The target is a bacterial acyltransferase.

Target sequence: MRLGARVAIDDDCLLCARGAKSVGDFSIGDDSLVARATILITKDGVLSIGNDCSIGSQCYLGSSGGLELGDHVLIASQCYLGGGRYRTERNGTPIRHQPVYSRGPVRVGNDVWLGAGARVMDGVSIGDGAVIGAGSVVTKDVAPLAIMAGVPARQVDER

Starting minibinder sequence: MLVVVVDEDGNEHEVDLDKESDDLAEVDENGTKNYTFEAGDATLSWIKLGDNEYKIKLVYALSKF

Co-folded model of the target and the binder:
Amino acid sequence: MRLGARVAIDDDCLLCARGAKSVGDFSIGDDSLVARATILITKDGVLSIGNDCSIGSQCYLGSSGGLELGDHVLIASQCYLGGGRYRTERNGTPIRHQPVYSRGPVRVGNDVWLGAGARVMDGVSIGDGAVIGAGSVVTKDVAPLAIMAGVPARQVDER
Amino acid sequence: MLVVVVDEDGNEHEVDLDKESDDLAEVDENGTKNYTFEAGDATLSWIKLGDNEYKIKLVYALSKF
Repeated sequence: MRLGARVAIDDDCLLCARGAKSVGDFSIGDDSLVARATILITKDGVLSIGNDCSIGSQCYLGSSGGLELGDHVLIASQCYLGGGRYRTERNGTPIRHQPVYSRGPVRVGNDVWLGAGARVMDGVSIGDGAVIGAGSVVTKDVAPLAIMAGVPARQVDER
Repeated sequence: MLVVVVDEDGNEHEVDLDKESDDLAEVDENGTKNYTFEAGDATLSWIKLGDNEYKIKLVYALSKF
């Protein structure tokens, strides 16, 4: 686990690599910023943030199946990325007692902008240069340079 | 967790949050150990909440006074 050169982390940030066993399972690249009260958690995967990223305040970045951000990623406040899923089988077991699983990693390319309150579900890949509108819920892969908006997010333009 | 802190001369200091001496910790009114490492205009502070779990602040000031 490593924080690079000139990384700035503001007040009340929680960095948790629970269950991580090797150095490098959690990393933040050079010149990256993490604003107030943001939670960065790896449970069962790599959490990797590249160089020159800006992560807004009150975000949740969780790695239950992997979470990888490229370089020059801009995440506004109150975003939620990753996390796991509970199985919801109708087998007499309450959902909270059913297994957690992942649909795969979240991958965010280079030069991506996530607007305030954006949600990115596990297993989603966001291509380089994409823009995600504020409050959008991204449930499917996003093409490079796509401008996405809505719940669920749909492409509304291209850069 | 290894944290790179850059001092005012551009020298890199690697701080291992798991290996710092308890002599560097200040204990607050609740018994919580607060660790601090300073180099030039950079201040790194942390609280270890458990294995691989930290509250971290890392600030680079523009002033060196």

All structures and outcomes described here are computed predictions, and none has been measured in an experiment.

Q: What does the binder mutation p.Glu53Trp do to the starting design?

A: It is expected to reduce affinity sharply. Glu53, in the binder's sixth strand, lies against target Leu14 and Cys16 and forms a salt bridge with target Arg18. With tryptophan, the binder cannot be placed reliably, so lost charge and added bulk are only plausible causes. The starting design remains the parent, the best design so far and the basis for the next variant.

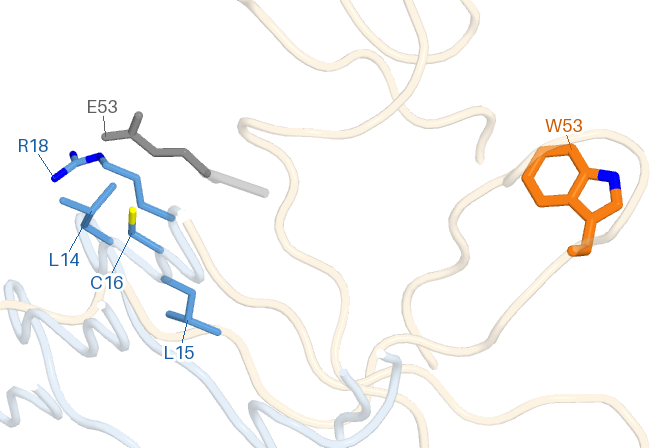
Close-up of p.Glu53Trp laid onto the parent's pose, with the old side chain gray, the new one orange, and target Leu14, Leu15, Cys16 and Arg18 blue. Here and below, any dashes link polar atoms that lie close in one sampled model; the text counts only contacts that most of the models share.

Q: How does p.Val27Ile fare?

A: Predicted affinity is essentially unchanged. Neither side chain at this third-strand position keeps a contact with the target, so the extra carbon appears to have nothing to engage. Val27 stays.

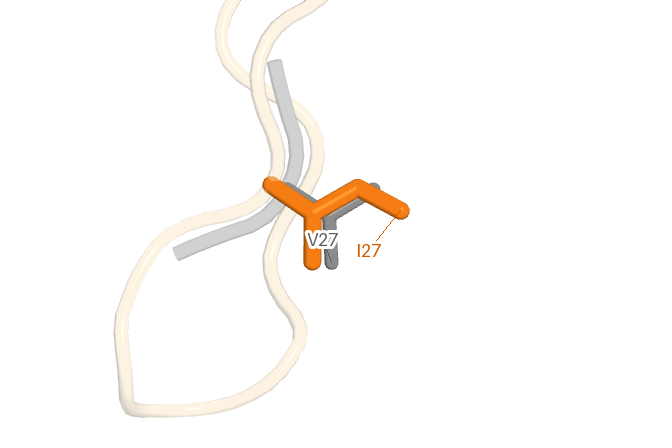
The site of p.Val27Ile, with no target residue near enough to draw.

Q: What follows from p.Lys64Pro?

A: This mutation is expected to enhance affinity, and the variant becomes the parent. Lys64, in the binder's terminal loop, has no lasting partner, whereas proline rests against target Leu33. Its nonpolar ring restricts the backbone and may steady the tail there.

Contacts also shift at the other end of the chain. Binder Met1 trades target Leu3 for Ala17, and binder Val4 trades target Gly4 for Val23. Val4 also gains a backbone hydrogen bond to target Met1, while binder Leu2 loses one to target Leu3.

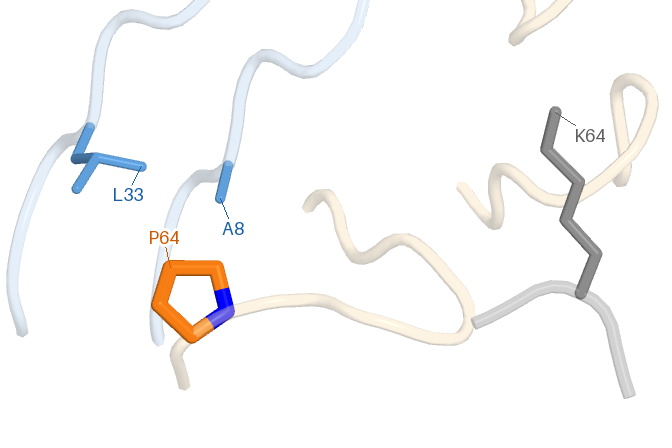
View of p.Lys64Pro with target Ala8 and Leu33, the old binder laid onto the new pose.

Q: What is the effect of p.Glu12Asp?

A: It is computed to be favorable and is carried forward. Both acids, from the binder's second strand, form a salt bridge with target Arg2. The shorter aspartate may give up less freedom in pairing, although the contacts themselves show no difference.

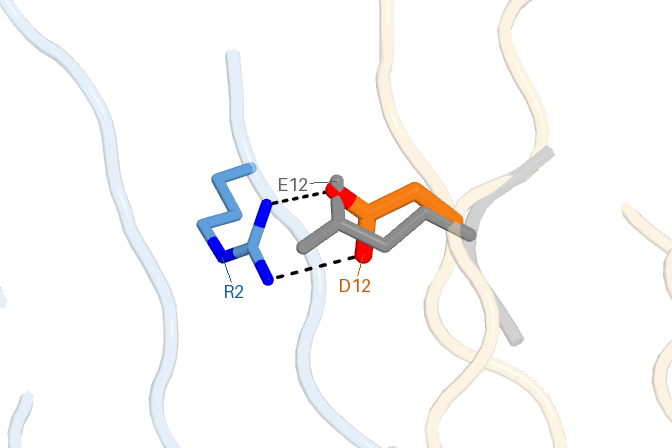
The mutation p.Glu12Asp beside target Arg2.

Q: How does p.Leu2Phe compare with the parent?

A: A large drop in affinity is expected, so Leu2 stays. This first-strand position keeps its backbone hydrogen bond to target Met1, while neighboring binder Met1 loses contact with target Leu15. The aromatic ring may fit poorly, but that small contact change does not establish the cause.

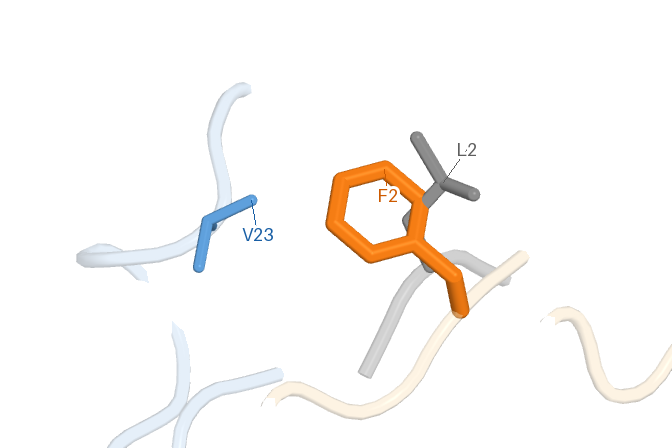
Close-up of p.Leu2Phe with target Val23.

Q: What happens with p.Ile56Leu?

A: The change is computed to be about neutral, and Ile56 is retained. Both isomers in this sixth-strand position touch target Leu15 and form a backbone hydrogen bond with target Cys13. Leucine reaches target Met1 in place of Ile9, apparently an even exchange of hydrophobic contacts.

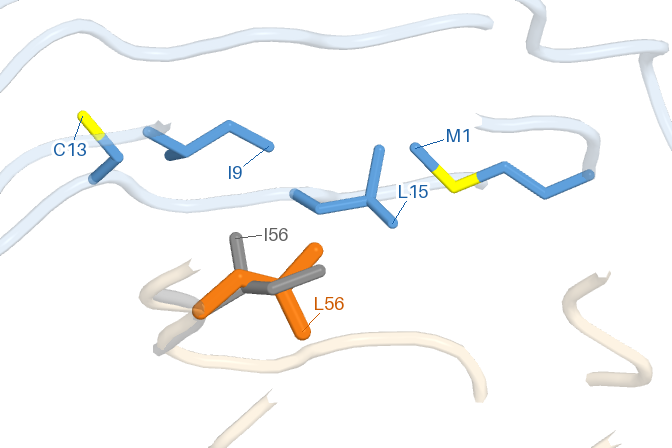
The site of p.Ile56Leu among target Met1, Ile9, Cys13 and Leu15.

Q: And p.Leu58Tyr, further along that strand?

A: It is computed to be strongly unfavorable and is dropped. Like leucine, tyrosine contacts target Leu3, Val7 and Ile9 and bonds to the backbone of Ile9. Binder Val5 even gains a contact with target Leu3. The contacts alone do not explain the loss, but a larger ring with a polar hydroxyl may suit this aliphatic patch poorly.

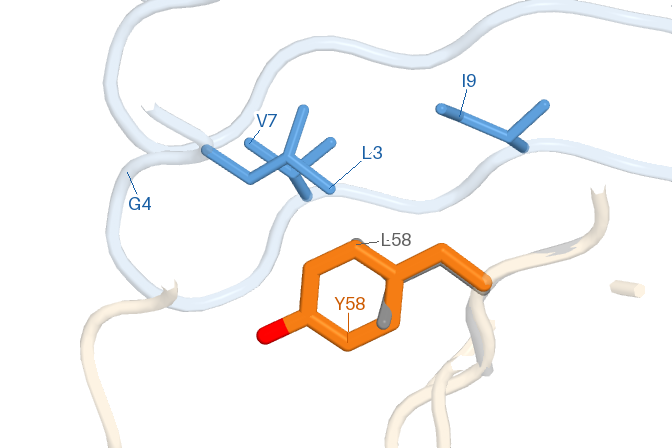
View of p.Leu58Tyr with target Leu3, Gly4, Val7 and Ile9.

Q: What does p.Tyr54Val do?

A: Little change in affinity is expected, and the parent keeps Tyr54. Valine preserves the sixth strand's backbone hydrogen bond to target Leu15 and adds packing against that residue. Elsewhere, binder Glu53 gains contact with target Cys16, and binder Met1 loses target Leu15. The backbone pairing may matter more here than the ring does.

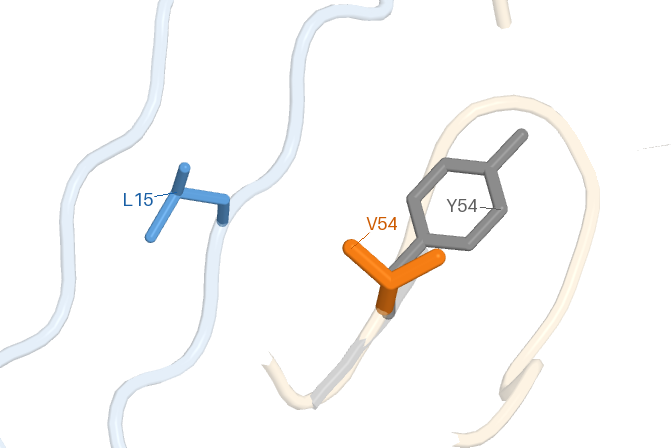
The mutation p.Tyr54Val next to target Leu15.

Q: How does the design respond to p.Asp7Asn?

A: The mutation is expected to reduce affinity greatly, so Asp7 remains. Either residue only grazes target Ala5 from the first strand, and the one new contact is between binder Glu8 and target Arg6. Removing the charge might disturb the binder itself, but the interface offers no clear explanation.

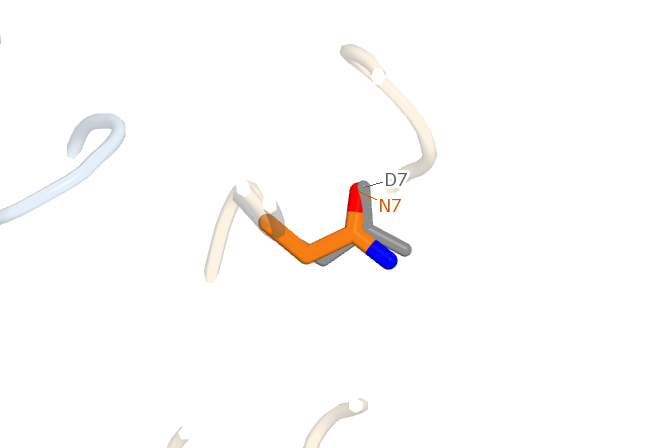
Close-up of p.Asp7Asn, with no target residue within drawing range.

Q: What comes of p.Leu44Met?

A: Computed affinity stays about level, and the parent is unchanged. Leucine and methionine both just brush target Leu3 from the fifth strand, which suggests a peripheral position where either hydrophobic side chain serves.

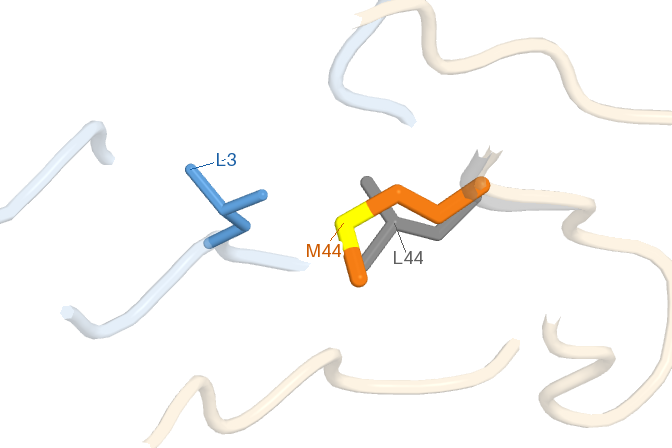
The site of p.Leu44Met with target Leu3.

Q: How does p.Ile56Tyr turn out?

A: This variant is computed to be highly unfavorable and is set aside. Tyrosine keeps target Ile9 and Leu15 and adds target Met1, but the backbone hydrogen bond to target Cys13 disappears. Binder Met1, Pro64 and Phe65 lose target Leu15, Leu33 and Ala8, respectively. New contacts from binder Glu8, Glu53 and Tyr60 to target Arg6, Cys16 and Gly4 do not compensate. Since leucine is tolerated here, the bulkier ring probably pushes the paired backbones apart.

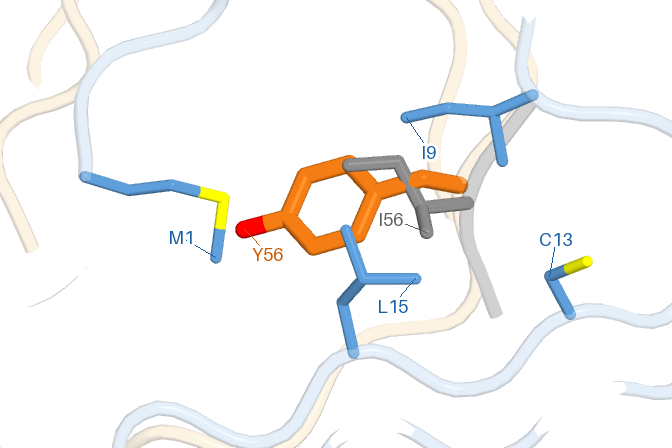
View of p.Ile56Tyr among target Met1, Ile9, Cys13 and Leu15.

Q: What about p.Lys57Val?

A: Affinity is expected to fall steeply, and Lys57 is kept. This sixth-strand lysine lies along target Asp11 and forms a salt bridge with it. Valine, short and uncharged, only skims target Ile9, Asp10 and Asp11, so the loss likely reflects the missing charge partner for this acidic loop.

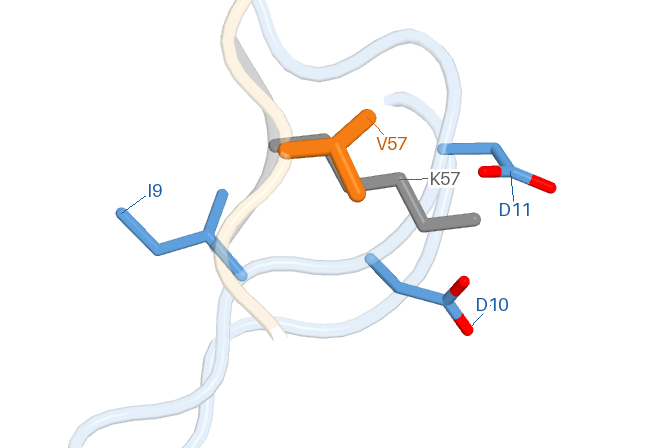
The mutation p.Lys57Val with target Ile9, Asp10 and Asp11.

Q: What does p.Phe65Met do at the binder's C terminus?

A: It is expected to reduce affinity and is not adopted. Phenylalanine spreads across target Ala8, Ile9, Asp10 and Val34, while methionine holds no persistent contact. Binder Pro64 also lets go of target Leu33, suggesting that the broad, rigid ring anchors the tail.

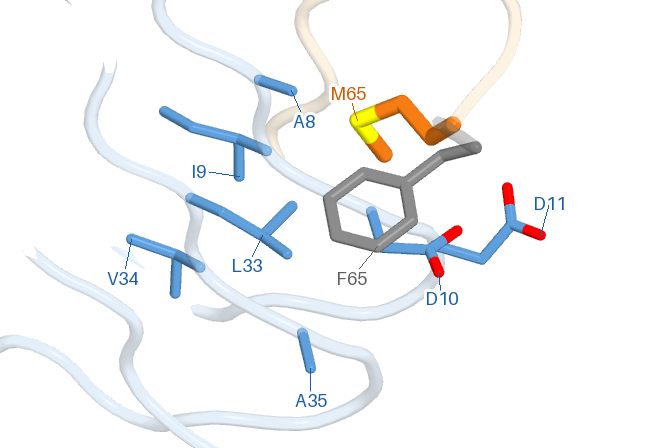
Close-up of p.Phe65Met with target Ala8, Ile9, Asp10, Asp11, Leu33, Val34 and Ala35.

Q: Where does p.Lys57Arg leave the design?

A: It is computed to be roughly neutral, so lysine stays. Arginine reproduces both the packing and the salt bridge with target Asp11. Taken with the valine result, this points to a need for a long, positive side chain.

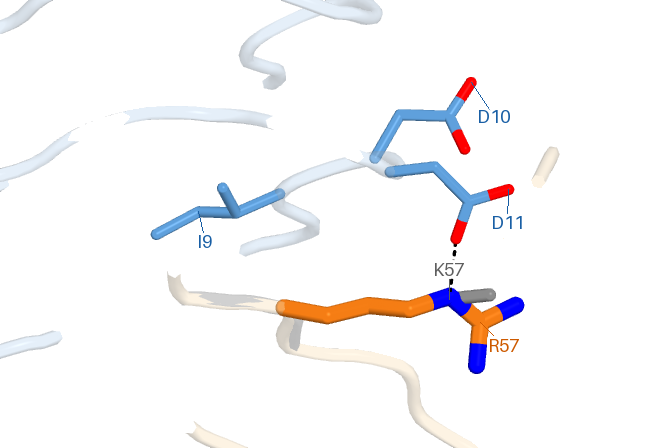
The site of p.Lys57Arg beside target Ile9, Asp10 and Asp11.

Q: What is the result of p.Asp51Glu?

A: No appreciable change in affinity is expected, and Asp51 remains. This loop aspartate makes only glancing contact with target Arg18, and glutamate has no regular partner. There seems to be little here to lose.

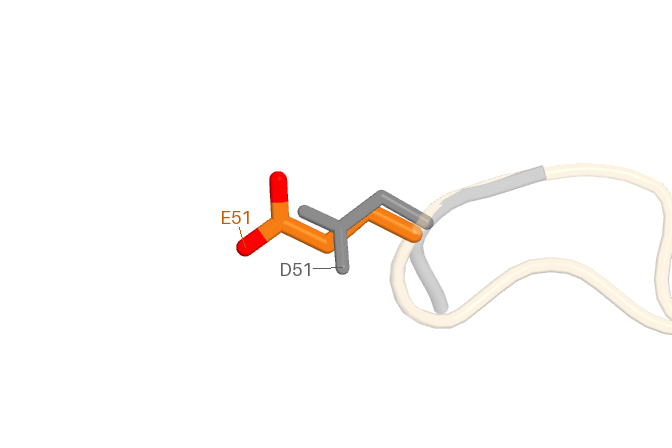
View of p.Asp51Glu, with no target residue close enough to show.

Q: How does p.Leu62Asn fare?

A: The mutation is computed to be favorable, and this variant becomes the parent. Neither residue at this loop position stays in touch with the target, although binder Tyr54 now packs against target Leu15. Asparagine may suit the loop's shape or exposure better than leucine, but no direct contact accounts for the gain.

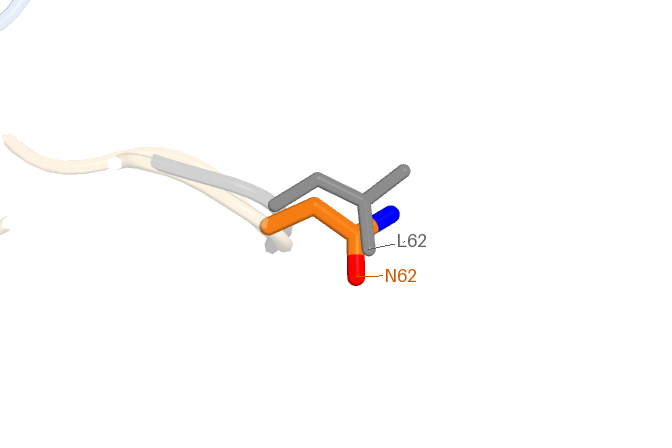
The mutation p.Leu62Asn, with no target residue near enough to appear.

Q: What happens with p.Asp12Trp in the binder?

A: It is expected to reduce affinity severely, and the aspartate is retained. Tryptophan lies against target Arg2 but cannot form the salt bridge that both acids make. Binder Met1 and Tyr54 lose target Leu15, and binder Lys55 loses its packing against target Asp12. A new hydrogen bond from binder Tyr60 to the backbone of target Arg6 does not make up the difference. Charge pairing appears to matter more here than surface coverage.

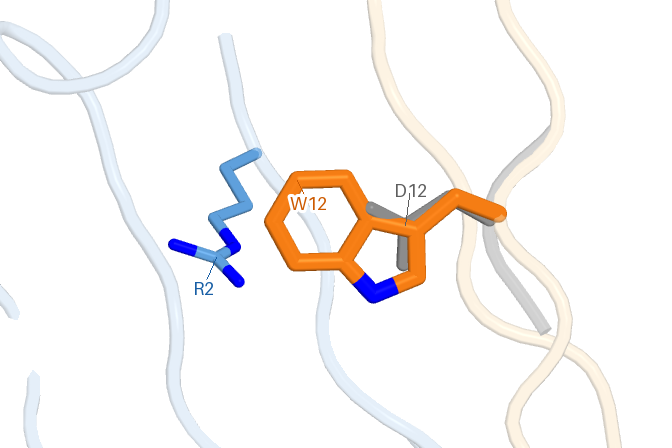
Close-up of p.Asp12Trp with target Arg2.

The best design overall carries p.Glu12Asp + p.Leu62Asn + p.Lys64Pro. Its interface is predicted with confidence, and the combination is expected to enhance affinity greatly over the start.

Final sequence: MLVVVVDEDGNDHEVDLDKESDDLAEVDENGTKNYTFEAGDATLSWIKLGDNEYKIKLVYANSPF

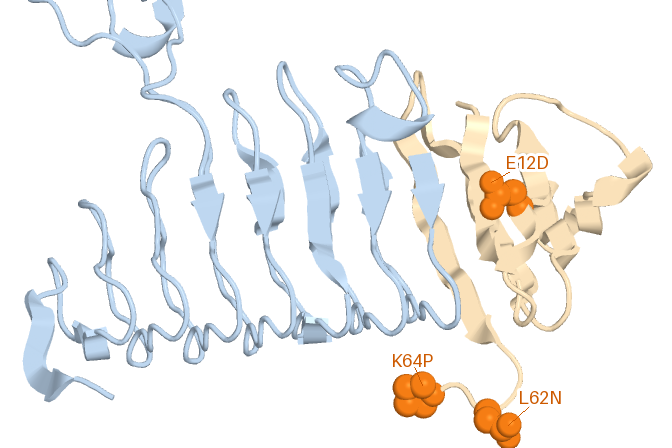
The whole final complex, with the target pale blue, the binder pale orange and the side chains from p.Glu12Asp + p.Leu62Asn + p.Lys64Pro as orange spheres.

For this target, the predictions favor a binder that pairs backbone to backbone along two stretches. Binder Leu2, Val4 and Val6 bond to the segment containing target Met1 and Leu3, while binder Asn52, Tyr54, Ile56 and Leu58 bond to target Ala17, Leu15, Cys13 and Ile9, respectively. Between these stretches, the models prefer medium aliphatic side chains: isoleucine or leucine at binder position 56 and leucine at 58. Position 54 accepts tyrosine or valine.

Around that core, they favor an acid at binder position 12, preferably aspartate, facing target Arg2, and lysine or arginine at 57 facing target Asp11. The binder's tail does best with asparagine at 62, proline at 64 and phenylalanine at 65. The predictions argue against large aromatics at binder positions 2, 12, 53, 56 and 58, and against removing the charge at 57 or at 7, even though Asp7 hardly meets the target.